Side-chain swaps in a minibinder designed against bacterial HU

The target was the bacterial DNA-binding protein HU.

Target sequence: MSETYNKKLLSESIAGKLDISKKQANEFIETFLDEVKEILENKGTVDLAGFGKFEVRHRAERDGFNPQTKEKIRIAASHSVGFKPAKALKDAVK

Starting binder sequence: SSKQEELINMAAALNTNEDLTIEQQKEIAKAAVSLALELFKELKKKKKKGKKKSKEEQEALQNMLSAMGKIILVILKKEKEKS

Modelled complex:
Amino acid sequence: MSETYNKKLLSESIAGKLDISKKQANEFIETFLDEVKEILENKGTVDLAGFGKFEVRHRAERDGFNPQTKEKIRIAASHSVGFKPAKALKDAVK
Amino acid sequence: SSKQEELINMAAALNTNEDLTIEQQKEIAKAAVSLALELFKELKKKKKKGKKKSKEEQEALQNMLSAMGKIILVILKKEKEKS
Repeated sequence: MSETYNKKLLSESIAGKLDISKKQANEFIETFLDEVKEILENKGTVDLAGFGKFEVRHRAERDGFNPQTKEKIRIAASHSVGFKPAKALKDAVK
Repeated sequence: SSKQEELINMAAALNTNEDLTIEQQKEIAKAAVSLALELFKELKKKKKKGKKKSKEEQEALQNMLSAMGKIILVILKKEKEKS
């Protein structure tokens, strides 16, 4: 049975494994995530060797079709976040 | 900076030096977490002043994030070998 870990559970896991406080582990995780978020907000890339790459993908404005109204519509440009796992991570989950 | 280099060296030592006892590995990892937090607090102070990061600062940030990732991976590997 798979489990969903949140930040609290990850902090507790790291704290236990390193024998540090939950507060310190939480600060470690929060700092890491805040920096990744800031870089992505600025359309940057975070490349973590041996783990994977976080990036922002740009989707240009395009034409679409509304299947309910049968009308051609214009789909606005957008951004999305992507993650490309490194080989080591892909191998680990095989 | 020298503190950034120290963090990278700690992560590398945990990853490669099999002669370390479990207690030595734990102490190095704890020190590495503390050092990483110190370095990122200094980066937050600079961001609060509204300064743009230089190319060198952006490279330093990438190196610190990579070191944190390696520390996490060593923690996971160490727990499997401890059983």

All structures and outcomes described here were predicted by a model, and none was measured.

The binder mutant K26R/L65Q came out level in the prediction with the starting design, which remained the reference (the best design so far). Arg26 stayed against target Leu18, and Gln65 exchanged leucine's contact with target Phe32 for a hydrogen bond to target Glu35. Binder Leu61 and Gln62 lost contacts, so gains and losses may have cancelled.

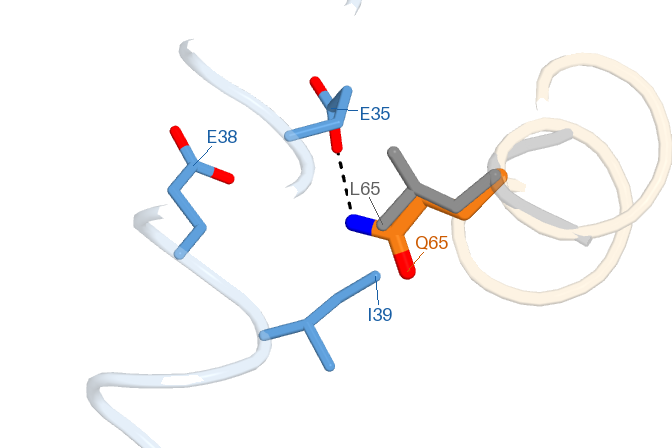
L65Q near target Glu35, Glu38 and Ile39, with the old binder overlaid on the new pose, the old side chain gray, the new one orange and target residues blue. The close-ups each come from a single predicted structure, whose polar contacts are dashed; some don't hold up in repeat predictions, and the text doesn't count them.

F40L/Q62L was inferior by the score. Binder Phe40 had rested on target Thr31 and Glu35, and binder Gln62 had hydrogen-bonded to the backbone of target Asp47, which a leucine side chain cannot do. The mutant could not be placed reliably, and either loss could have been responsible.

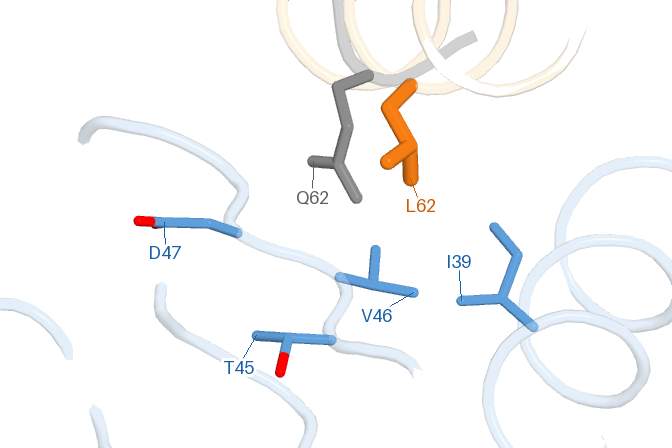
Q62L with target Ile39, Thr45, Val46 and Asp47.

K30E/K41P was expected to be a far weaker binder, and its position on the target was uncertain. Glu30 put a negative charge near target Asp19, where lysine had lain against Leu18 and Ile20. Pro41 replaced a residue that only grazed the target, but proline may have disrupted the binder's second helix.

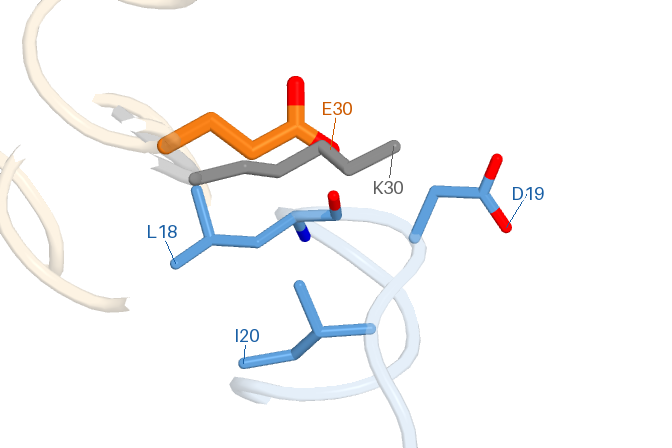
K30E overlaid on the earlier design's pose, with target Leu18, Asp19 and Ile20.

K30R/A36S came out ahead in the prediction and became the reference. Arg30 kept lysine's contacts with target Leu18 and Ile20 and added a hydrogen bond to the Leu18 backbone. Ser36, like alanine, only brushed target Phe28. The new bond was a plausible source of the gain, although the swaps were not tested separately.

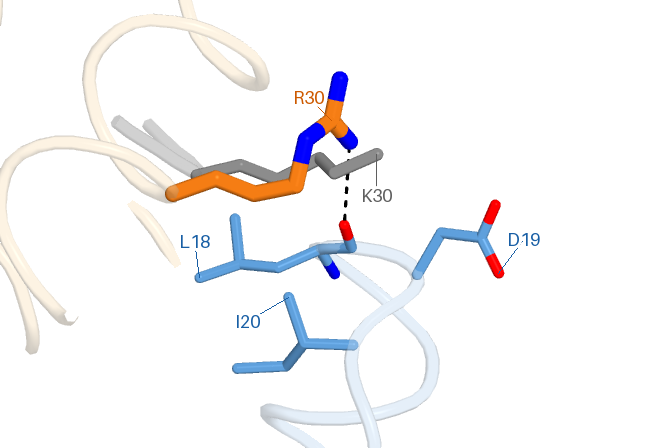
K30R with target Leu18, Asp19 and Ile20.

V33Q/Q62G fell far behind in the prediction and gave no dependable pose. Binder Val33 had sat against target Gln24 and Phe28, and a polar amide probably suited that aromatic ring poorly. Gly62 removed a side chain that only skimmed the target in this reference, but glycine may also have loosened the binder's third helix.

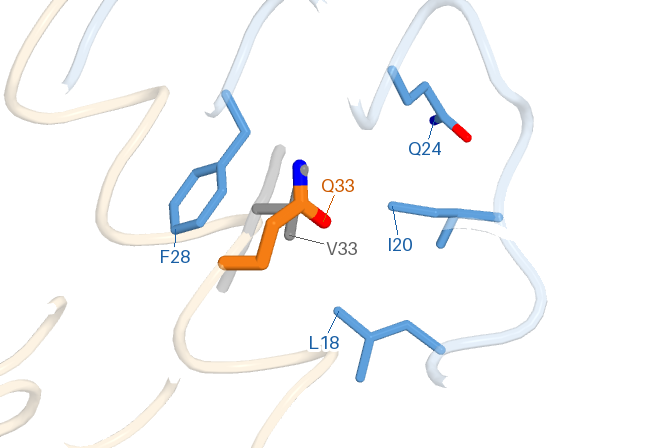
V33Q with target Leu18, Ile20, Gln24 and Phe28.

For A29L/L37W, the expectation was much weaker binding. Binder Ala29 had touched target Leu18, and binder Leu37 had touched target Glu27. Both replacements were larger and may have crowded the interface, but the model found no convincing arrangement in which to check this.

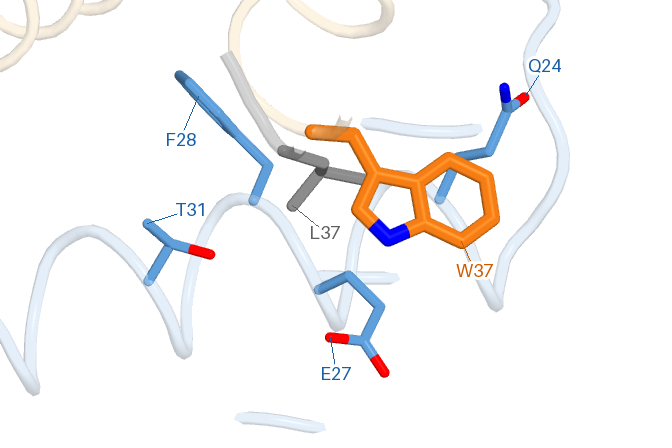
L37W with target Gln24, Glu27, Phe28 and Thr31.

V33I/K78M was superior by the score and was carried forward as the reference. Ile33 retained valine's contacts with target Gln24 and Phe28 while offering slightly more nonpolar surface. Met78 reached target Leu18, whereas lysine had made no lasting contact. Either swap could have helped cover the target's hydrophobic surface.

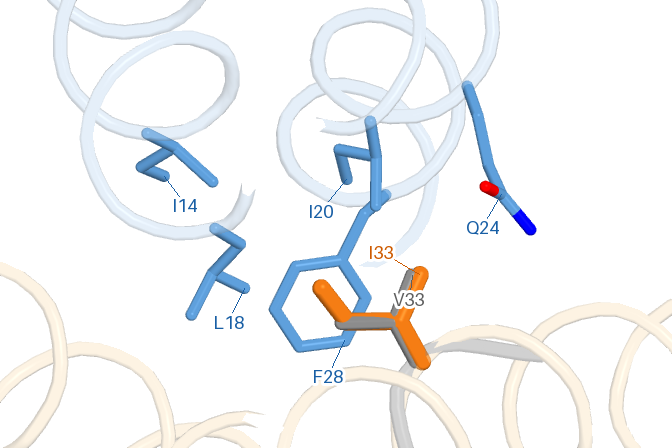
V33I with target Ile14, Leu18, Ile20, Gln24 and Phe28.

F40R/G69Y was expected to bind about as well as the reference and was not kept. Arg40 left target Glu35 and formed salt bridges with target Glu30 and Asp34. Tyr69 lay against target Phe32, Leu48 and Phe51, a patch that glycine had scarcely reached. These gains may have been offset, since binder Lys47 lost its salt bridge to target Glu38 and binder Ile72 and Leu73 lost aromatic contacts.

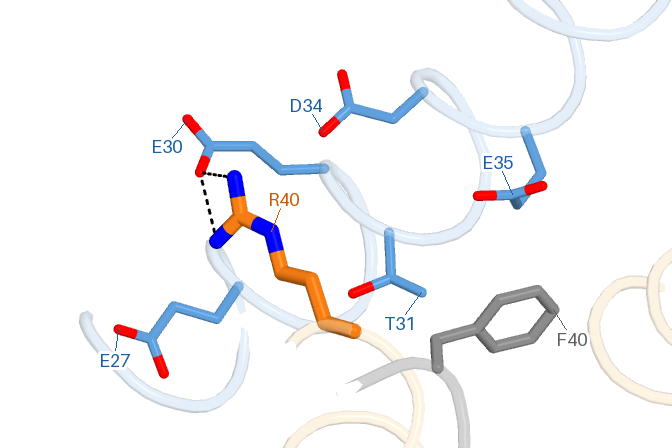
F40R with target Glu27, Glu30, Thr31, Asp34 and Glu35.

L37M/I75Y was markedly inferior by the score. Met37 extended leucine's contact with target Glu27 to Phe28 and Thr31, while Tyr75 gained a hydrogen bond to target Ser13 but gave up isoleucine's contact with target Leu18. Binder Ser36 and Ile72 both came away from target Phe28, suggesting that the new contacts came at the expense of the central fit.

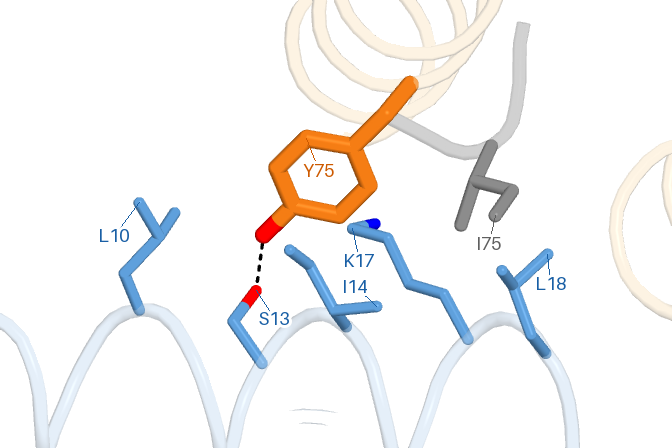
I75Y with target Leu10, Ser13, Ile14, Lys17 and Leu18.

K26F/E79Q came out far behind in the prediction. Phe26 touched target Leu18 as lysine had, and Gln79, like glutamate, only grazed target Lys17. Both swaps removed a charge, but the contacts did not explain so large a drop.

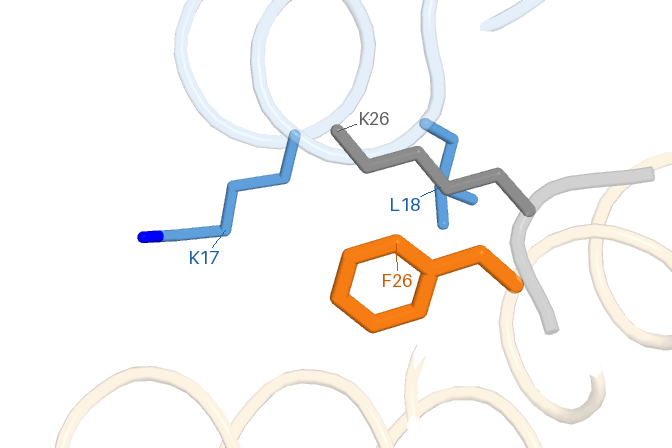
K26F with target Lys17 and Leu18.

A29I/R30L was expected to be a much weaker binder. Ile29 still met target Leu18, and Leu30 still met target Leu18 and Ile20, but arginine's hydrogen bond to the target backbone was gone. Binder Ile33 and Ser36 also lost contacts, perhaps because the extra bulk at position 29 shifted the helix.

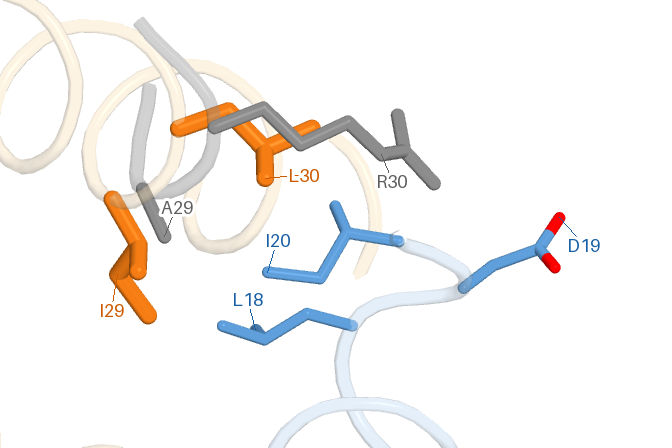
R30L and A29I with target Leu18, Asp19 and Ile20.

By the score, I33T/K47H was inferior. The smaller, more polar Thr33 kept isoleucine's contact with target Phe28 but not with Gln24. His47 lost lysine's salt bridge to target Glu38 and found no steady partner. Either change could have accounted for the decline.

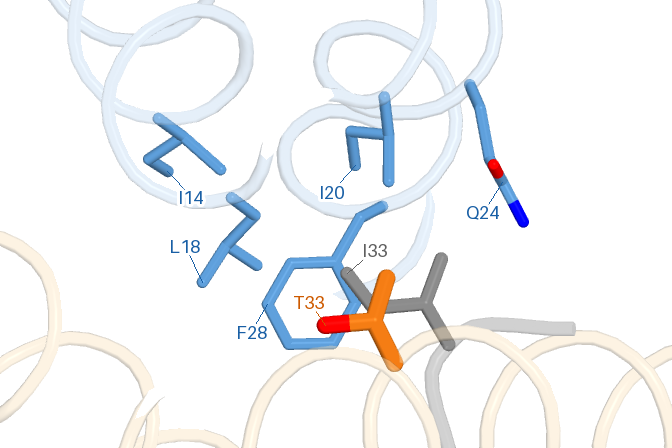
I33T with target Ile14, Leu18, Ile20, Gln24 and Phe28.

S66Q/G69L came out far ahead in the prediction and became the reference. Both original residues had hardly reached the target. Gln66 now lay against target Leu48 and Ala49 and hydrogen-bonded to the Ala49 backbone, while Leu69 covered target Phe32, Leu48 and Phe51. Tyrosine had reached the same patch alongside F40R without a net gain, so the benefit may have depended on leucine's shape, on Gln66 or on both.

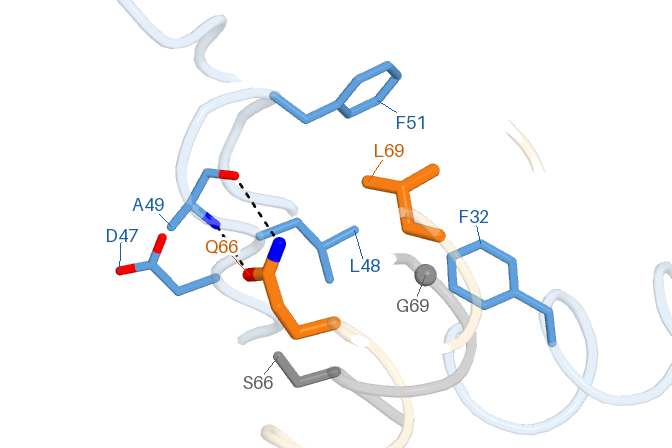
S66Q and G69L with target Phe32, Asp47, Leu48, Ala49 and Phe51.

K26R/K52Y was about equal by the score, and the reference stood. Arg26 kept lysine's contact with target Leu18 and added a hydrogen bond to the backbone of target Lys17, with no evident benefit. Binder loop position 52 had no stable target contact as either lysine or tyrosine.

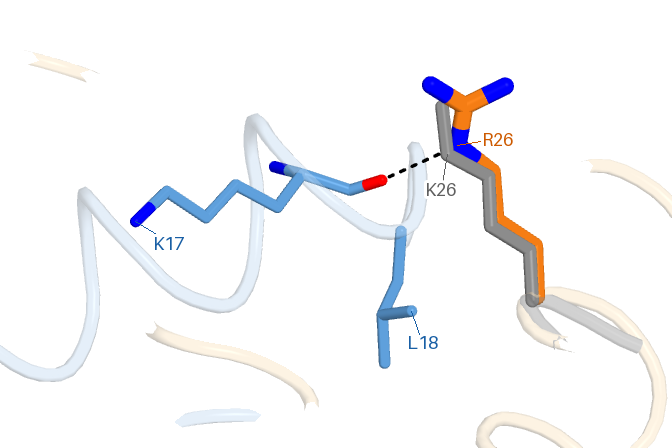
K26R with target Lys17 and Leu18.

K52Y/S83Q left the expected binding essentially unchanged and was not adopted. Neither binder position engaged the target steadily before or after the swaps, which probably explained the indifference.

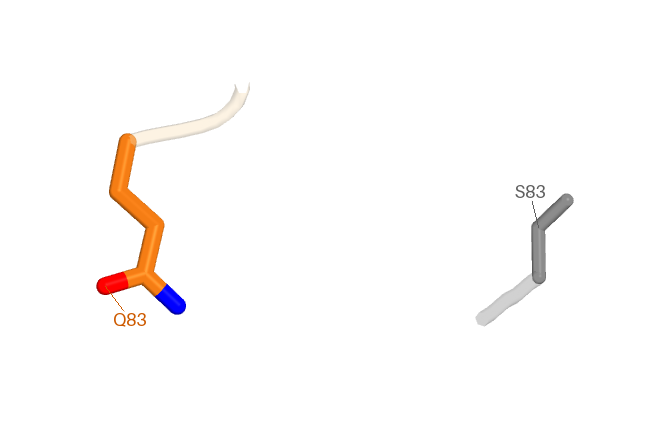
S83Q, with the old binder overlaid on the new pose and no target residue near enough to be drawn.

I33E/L76V finished far behind in the prediction. Glu33 placed a charge against target Phe28 and lost isoleucine's contact with target Gln24. The shorter Val76 kept a backbone hydrogen bond to target Lys17 but no longer reached target Leu10. Binder Ser34 also lost its hydrogen bond to target Gln24. Poorer hydrophobic coverage at either swapped position was a likely cause.

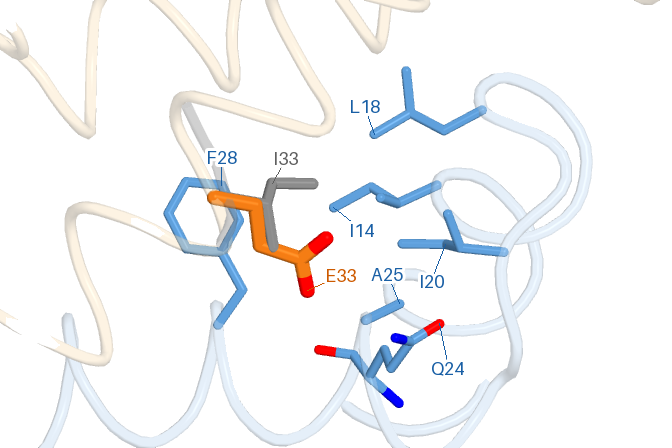
I33E with target Ile14, Leu18, Ile20, Gln24, Ala25 and Phe28.

The best design overall carried K30R/V33I/A36S/S66Q/G69L/K78M. It had a confidently modelled interface and was expected to be a far stronger binder than the starting design.

Final binder sequence: SSKQEELINMAAALNTNEDLTIEQQKEIARAAISLSLELFKELKKKKKKGKKKSKEEQEALQNMLQAMLKIILVILKMEKEKS

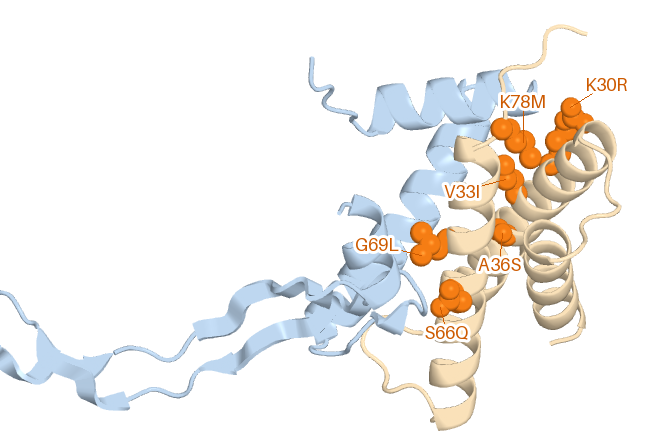
The whole final complex, with the target pale blue, the binder pale orange and side chains that differ from the start as orange spheres.

Taken together, the predictions favored a binder whose second and third helices covered the target's hydrophobic surface from Leu18 through Phe28 and Phe32 to Leu48 and Phe51. On the binder, this meant aliphatic side chains at Ile33, Met68, Ile72 and Leu69, with Ile75 and Met78 against target Leu18 and Leu76 reaching target Leu10. At the edges, the favored design used long polar side chains, Arg30, Gln62 and Gln66, to hydrogen-bond to the target backbone. Lysine and arginine both appeared acceptable at binder position 26, and positions 52 and 83 seemed to matter little.

Because the swaps came in pairs, the cautions were inferences. The predictions disfavored mutants with a polar or charged residue at binder position 33, glutamate or leucine at 30, larger residues at 29, 37 or 75, or phenylalanine at 26. The same held for mutants that replaced Gln62, shortened Leu76 or put proline or glycine into an interface helix.